Side-chain replacements in a nanobody directed at an anti-sigma factor antagonist

The target is an anti-sigma factor antagonist from an Ignavibacteriales bacterium, possibly a single domain of the protein. Its site comprises an N-terminal segment of mixed hydrophobic and acidic character, a short strand and one face of a helix. All structures and binding effects described here, however plausible, are computed predictions and have not been measured.

Target sequence: MHSDLLFDLEEFMTDVVDGIPTLTINIKYPSFKDINEFKNSLNNILCDYNKIIIDFSNCDFIDSVILGAVVIAHKQLQKQGGGILTITSPGKMRFLFGQTGIDRVIMNYDTKAEALESIRV

Starting binder, a nanobody of 121 residues: QVQLQESGGGLVQAGGSLRLSCAASGRTSNIIVMGWFRQAPGTEREFVAAIIVEDDSTYYADSVKGRFTISIDKAKNTVYLQMNSLKPEDTAVYYCAARTELPGGVYINYWGQGTQVTVSS

In silico complex, binder last:
């Protein structure tokens, strides 16, 4: 076993920094076949947290079923005073978020550092 | 949830030694791996060392083998990094990490806030 793999990424990876969880999606094209595992990961986080970062920076495209689940969870968290923040890479994903209008509902950032900074201030 | 508190950082001359500590609190019974990462300005965070809680197996980055030793006090849920023969290139913020396993095969990584180590020439 390579030592650097002991903390290495799963397809759905959760990291907690300063009490803020980030769910990282390590799937290039998450789709309806991934929805159950995505919801499972998200629901485990939501048991203990009302603010979450979802990092889509490794994704080139996201199925509307996945995006729909994110919007539903965000609205639910807003009832608790929380919400979802998202990270996308420049290019295709940033354009997709603009075209769908999701960035008008859910705050979107270029980097994890920017998203974390927005919560701390 | 797990909280990590690092200590023991500071300024040391090249050739010197320093011992870092990381105390884990909270739901520590789910921790399966503890380890150390470091990040110097302008670089990516890199793996330093890890220890598997169950069997005390240790793993090291090539750059620190023979100089650094990781150990654990399971009664205190505290991991240590003994750093000997320090070099200026070891200068970095050192982060403690803990990987937990929850029922259903869910893994969560927790990260400390970091402790600065500065090695002067």
């Amino acid at each position: 076993m390579h030592s650097d793999l002991l903390f290495d990424l799963e397809e759905f990876m959760t990291d907690v920094v300063d009490g803020i969880p980030t769910l990282t999606i390590n799937i290039k094209y998450p789709s309806f076949k991934d929805i159950n595992e995505f919801k499972n990961s998200l629901n485990n986080i939501l048991c203990d947290y009302n603010k979450i970062i979802i990092d889509f920076s490794n994704c080139d495209f996201i199925d509307s079923v996945i995006l729909g689940a994110v919007v539903i969870a965000h609205k639910q968290l807003q009832k608790q005073g929380g919400g979802i923040l998202t990270i996308t890479s420049p290019g295709k994903m940033r354009f997709l978020f603009g075209q769908t209008g999701i960035d008008r509902v859910i705050m979107n950032y270029d980097t994890k550092a920017e998203a974390l900074e927005s919560i701390r201030v | 949830q797990v909280q990590l508190q690092e200590s023991g950082g500071g300024l040391v001359q090249a050739g010197g030694s320093l011992r870092l500590s990381c105390a884990a609190s909270g739901r520590t019974s789910n921790i399966i791996v503890m380890g150390w990462f470091r990040q110097a300005p302008g670089t990516e965070r890199e793996f330093v060392a890890a220890i598997i809680v169950e069997d005390d197996s240790t793993y090291y980055a090539d750059s620190v083998k023979g100089r650094f030793t990781i150990s654990i006090d399971k009664a205190k849920n505290t991991v240590y990094l003994q750093m000997n023969s320090l070099k200026p290139e070891d200068t970095a913020v050192y982060y403690c990490a803990a990987r937990t396993e929850l029922p259903g095969g869910v893994y969560i990584n927790y990260w400390g806030q970091g402790t600065q180590v500065t090695v002067s020439s």

Residues are numbered sequentially along each chain, without an antibody numbering scheme. In the starting model, the binder's third complementarity-determining region (CDR3) and the adjoining framework form backbone hydrogen bonds with the target strand at Thr14 and Val16. Other binder residues gather around target Leu6 and Phe7 or reach Asp48 on the helix. Each candidate is made from, and compared with, the current lead, meaning the best design so far.

The first candidate changes binder Tyr59 to His in CDR2 and Tyr107 to His in CDR3. Tyr59 rests against target Ser3 and Leu6, while Tyr107 only grazes Glu10 and Thr14. On this prediction, the pair would make binding stronger, and both are carried forward. His59 keeps the same partners, and His107 forms a hydrogen bond to target Glu10. That bond may explain the gain, although neither replacement is tested alone.

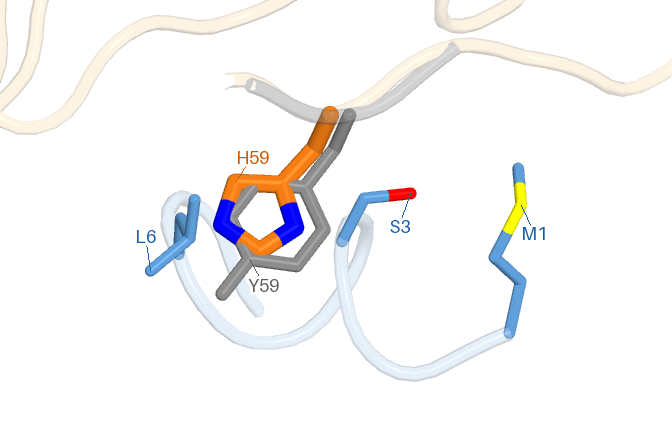
Binder Tyr59 to His, with the old side chain in gray, the new one in orange, and target Met1, Ser3 and Leu6 in blue. Each close-up shows one of several predicted models, with close polar atoms joined by dashes; the text follows the consensus of the predictions, so the two can differ.

The next replacement is Val106 to Tyr in CDR3, where the valine lies against Asn44 of the target helix. It likely makes the nanobody a tighter binder than the current lead, and it is retained. The tyrosine contacts target Asn40 and hydrogen-bonds to it, while binder Phe47 loses contact with target Ser3. A long aromatic side chain with a polar tip seems to suit this amide-rich surface.

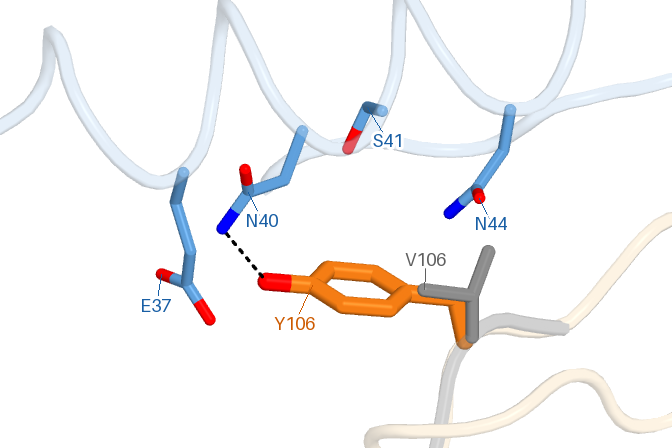
Binder Val106 to Tyr beside target Glu37, Asn40, Ser41 and Asn44.

In CDR1, Arg27 to Tyr replaces a residue that forms a salt bridge with target Asp48. With this replacement, predicted binding weakens, and the lead is unchanged. The tyrosine finds no stable partner, and although binder Phe47 regains target Ser3, the lost charge pairing probably matters more.

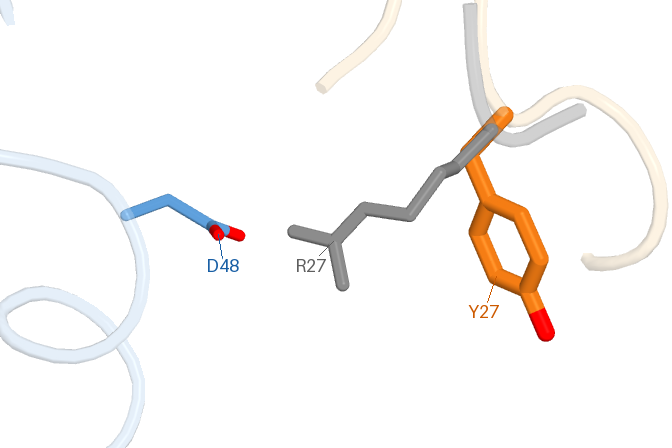
Binder Arg27 to Tyr beside target Asp48.

Another candidate changes binder Tyr106 to Thr, replacing the ring that lies against target Asn40 and hydrogen-bonds to it. The modelled interface is likely worse than that of the current lead, so tyrosine stays. Threonine hydrogen-bonds to both Asn40 and Asn44 and touches the latter. Since valine and threonine both fare worse than tyrosine, reach and surface coverage appear to count for more here than hydrogen bonding alone.

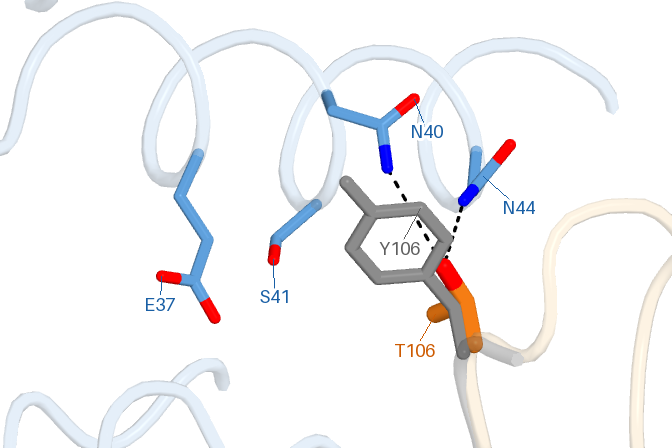
Binder Tyr106 to Thr beside target Glu37, Asn40, Ser41 and Asn44.

Tyr110 to Val alters the CDR3 residue that sits against Val16 of the target strand. By this prediction, binding would be much weaker, and the candidate is set aside. The binder's valine scarcely reaches target Val16, which suggests that hydrophobic character is insufficient without the size of the ring.

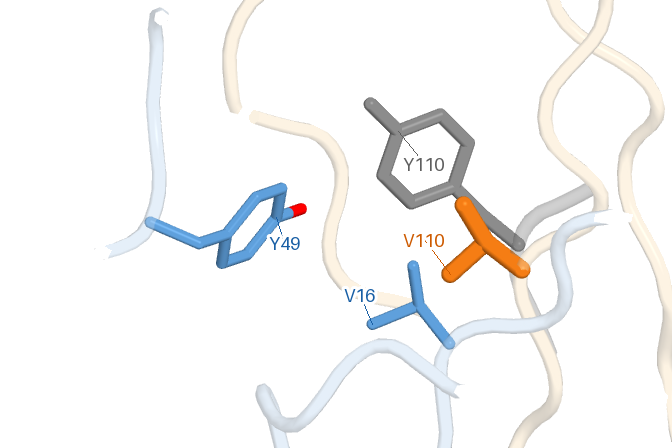
Binder Tyr110 to Val beside target Val16 and Tyr49.

The following candidate combines Val33 to Met in CDR1 with Asn109 to Leu in CDR3. In the current lead, Val33 touches target Leu5 and Leu6, while Asn109 contacts and hydrogen-bonds to Asp15 and pairs its backbone with Thr14 and Val16. Together the replacements likely give a far looser binder, and neither is kept. Met33 retains its neighbours. Leu109 preserves the backbone pairing and, along with binder Trp111, gains contact with target Phe7, but binder Leu102 leaves target Asn44. Leucine also lies against Asp15 without bonding to it, a plausible penalty that cannot be separated from any effect of the methionine.

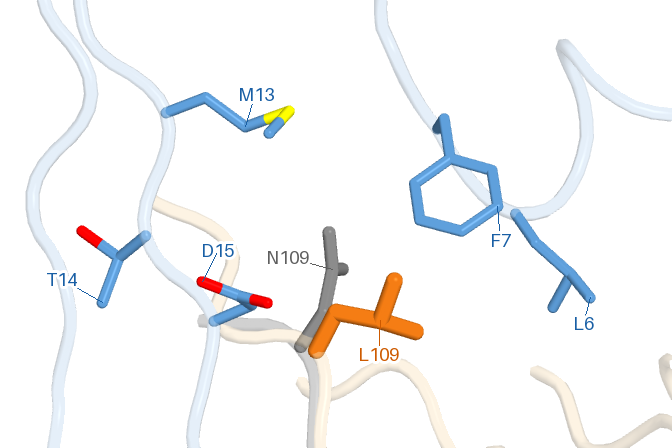
Binder Asn109 to Leu among target Leu6, Phe7, Met13, Thr14 and Asp15.

Binder Asn109 to Tyr, at the same strand-pairing position beside target Asp15, is next combined with Ser57 to Asn, at a CDR2 position with no lasting target contact. With these replacements, computed binding weakens, and both are discarded. Asn57 remains unengaged. Tyr109 keeps the backbone bonds, spreads across target Leu6, Phe7, Met13 and Asp15, and hydrogen-bonds to Glu10 in place of Asp15. Meanwhile binder Arg99 moves its salt bridge from target Glu10 to Asp8, and binder Leu102 loses Asn44. The ring may win its contacts at the expense of its neighbours, though its effect is not isolated.

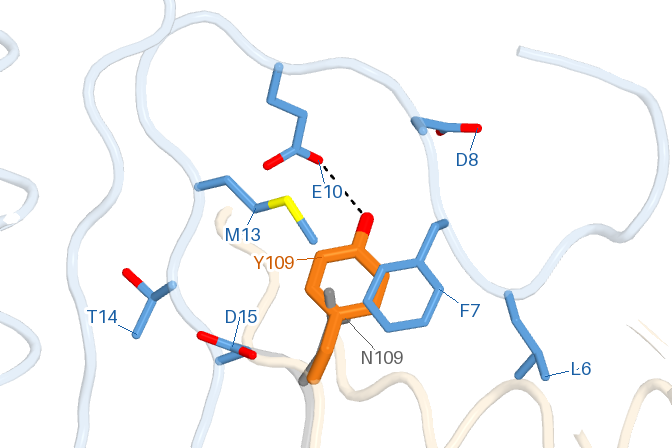
Binder Asn109 to Tyr among target Leu6, Phe7, Asp8, Glu10, Met13 and Asp15.

Arg99 to Tyr replaces the CDR3 residue that leans on target Leu6 and pairs with the charge of Glu10. The computed interface is likely far worse than that of the current lead, and arginine is retained. The nanobody adopts a different pose, with Tyr99 against target Ser31, Phe32 and Asp63. This suggests that the arginine helps hold the binder at its original site.

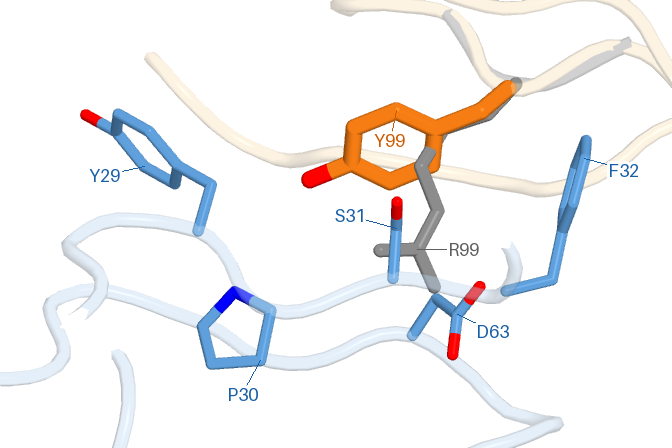
Binder Arg99 to Tyr near target Ser31, Phe32 and Asp63, with the lead superimposed on the candidate's pose.

Ile108 to Ser shortens a CDR3 side chain that rests on target Thr14. The prediction is for weaker binding, so the lead stands. Serine still touches Thr14, and binder Phe47 regains target Ser3. The contacts do not explain the loss, although serine presumably buries less nonpolar surface.

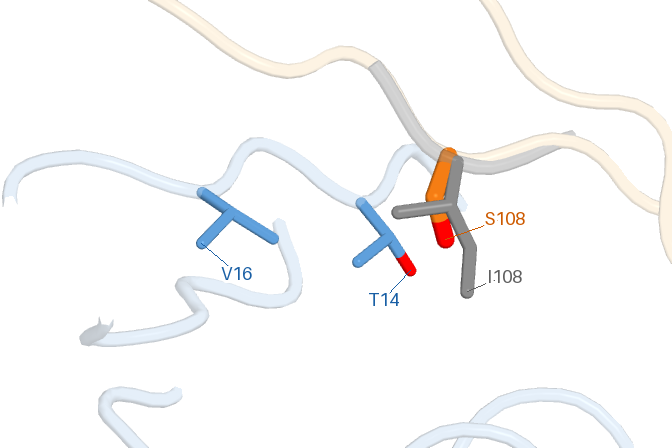
Binder Ile108 to Ser beside target Thr14 and Val16.

Two CDR3 replacements, Leu102 to Ile and Ile108 to Tyr, then alter the residues touching target Asn44 and Thr14, respectively. They likely make the nanobody a far looser binder and are not adopted. No reliable pose emerges, so new contacts cannot be assigned. Altered branching at position 102 or added bulk at 108 could each be responsible.

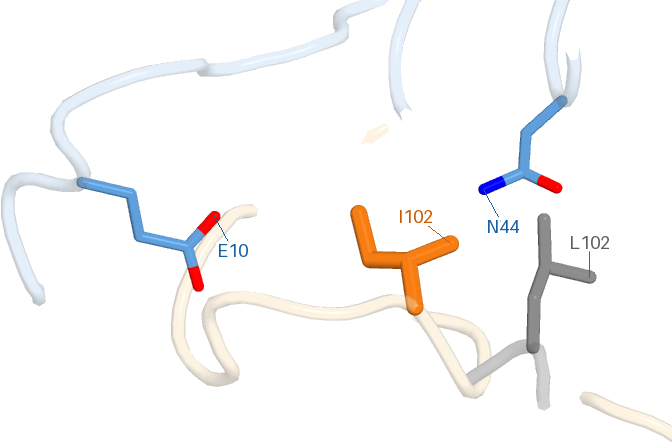
Binder Leu102 to Ile near target Glu10 and Asn44, with the candidate superimposed on the lead's pose.

The next candidate joins Ile52 to Ser in CDR2 with Arg99 to Leu. Ile52 touches target Leu5, and Arg99 engages target Leu6 and Glu10. With this pair, predicted binding weakens sharply, and the lead is again unchanged. The pose shifts, Ser52 has no consistent partner, and Leu99 keeps Leu6 but cannot form the salt bridge. Both the lost hydrophobic contact and the lost charge may contribute.

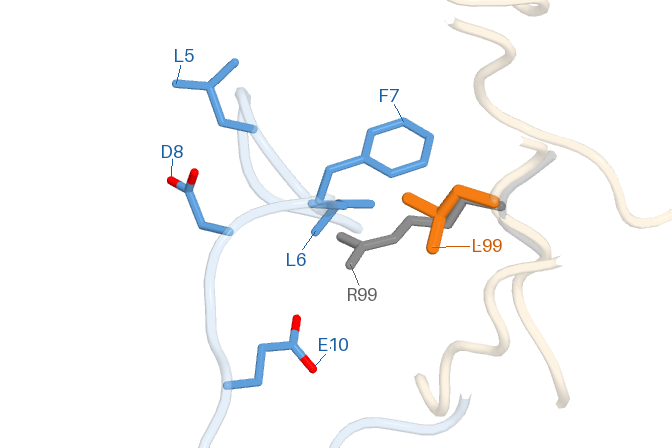
Binder Arg99 to Leu among target Leu5, Leu6, Phe7, Asp8 and Glu10.

Tyr110 to Pro returns to the binder ring that covers target Val16. The modelled interface is likely much poorer than the current lead's, and the tyrosine remains. Proline makes only marginal contact with Val16, and binder Leu102 loses target Asn44. Proline may strain the paired backbone, but the similar result with valine points to loss of the ring as the shared cause.

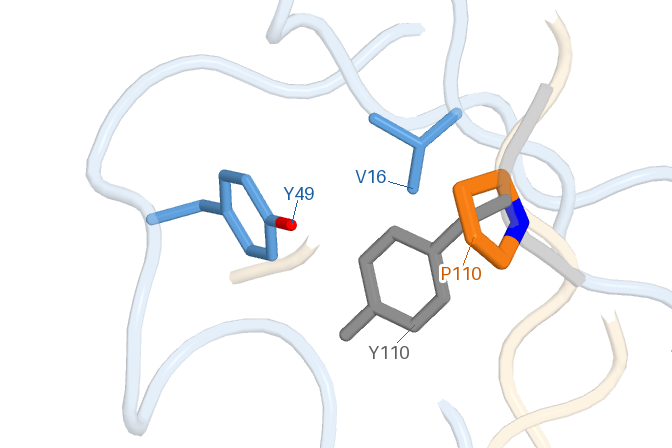
Binder Tyr110 to Pro beside target Val16 and Tyr49.

Val33 to Thr exchanges a methyl group for a hydroxyl on the CDR1 residue touching target Leu5 and Leu6. On this prediction, the replacement would strengthen binding, and it joins the lead. Thr33 hydrogen-bonds to the backbone of Leu5 and rests against Phe7, while binder Asn109 loses its packing against target Asp15. Threonine probably satisfies an exposed backbone group while preserving the compact shape of valine.

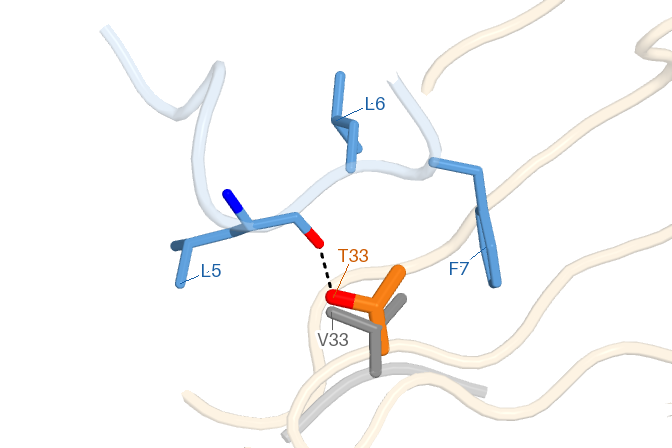
Binder Val33 to Thr beside target Leu5, Leu6 and Phe7.

Binder Arg99 to Pro is made in this updated lead, where the arginine hydrogen-bonds to the backbone of target Asp4 and Leu6, lies along Leu6 and Phe7, and pairs with Glu10. The replacement likely yields a much looser binder and is dropped. Proline touches Leu5, Leu6 and Phe7 but makes none of the polar interactions. Binder Ile52, Ala97 and Leu102 lose contacts, while Phe37 and Asn109 gain some. Every replacement tried at position 99 removes the positive charge, which may be their common defect.

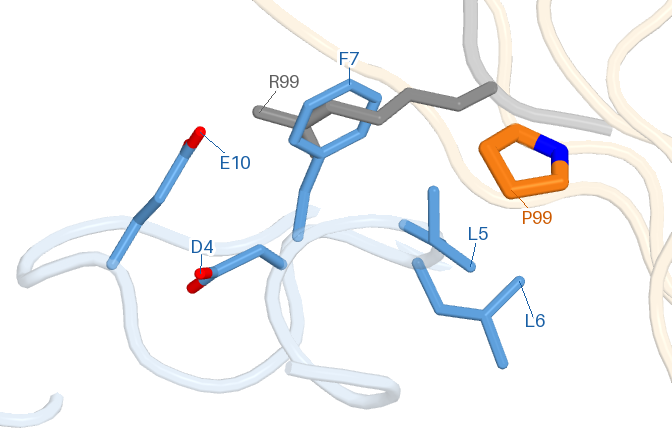
Binder Arg99 to Pro among target Asp4, Leu5, Leu6, Phe7 and Glu10.

His107 to Val changes a CDR3 residue that now only brushes target Asp4, Glu10 and Thr14. With valine, expected binding weakens, so histidine is kept. Valine retains just a faint contact with Thr14. Such sparse contacts explain little, though a polar side chain may be more compatible with the nearby acidic groups.

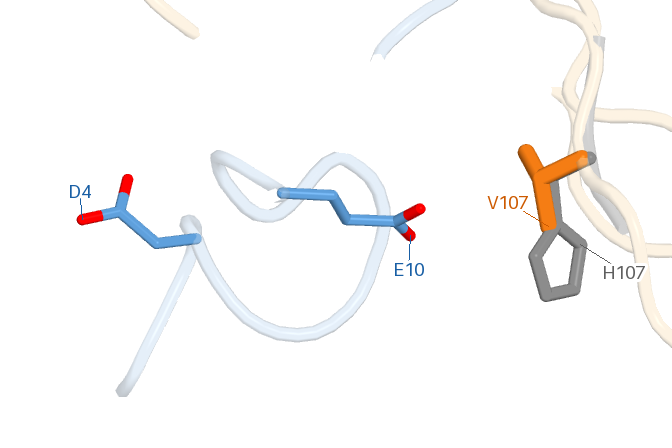
Binder His107 to Val near target Asp4 and Glu10.

The best design overall carries Val33 to Thr, Tyr59 to His, Val106 to Tyr and Tyr107 to His. It is predicted to bind far better than the starting nanobody, and its interface is modelled with confidence.

Final sequence: QVQLQESGGGLVQAGGSLRLSCAASGRTSNIITMGWFRQAPGTEREFVAAIIVEDDSTHYADSVKGRFTISIDKAKNTVYLQMNSLKPEDTAVYYCAARTELPGGYHINYWGQGTQVTVSS

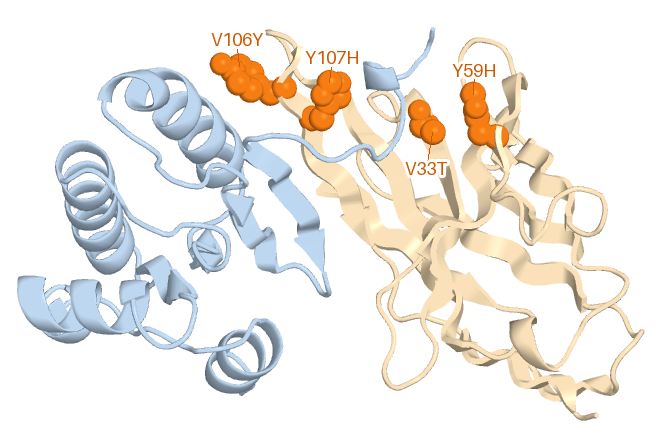
The final complex, with the target in pale blue, the binder in pale orange, and side chains that differ from the start as orange spheres.

Against this target, the predictions favor a binder that engages all three parts of the site. Along the strand, they favor backbone pairing through binder Asn109 and Trp111, with the large ring of Tyr110 over target Val16 and the aliphatic Ile108 on Thr14. At the N-terminal segment, they favor the long, positively charged Arg99 opposite target Glu10 and a small hydroxyl-bearing Thr33 beside the backbone of target Leu5. The histidines at binder positions 59 and 107 are favored as a pair. On the helix, the preferred partners are binder Arg27 for target Asp48 and Tyr106 for Asn40.

The same predictions argue against removing either arginine or shrinking the side chains at binder positions 106, 108 and 110, with the largest single-replacement losses at 99 and 110. Bulkier residues at 108 and 109 also appear unfavorable, although that evidence comes only from paired replacements.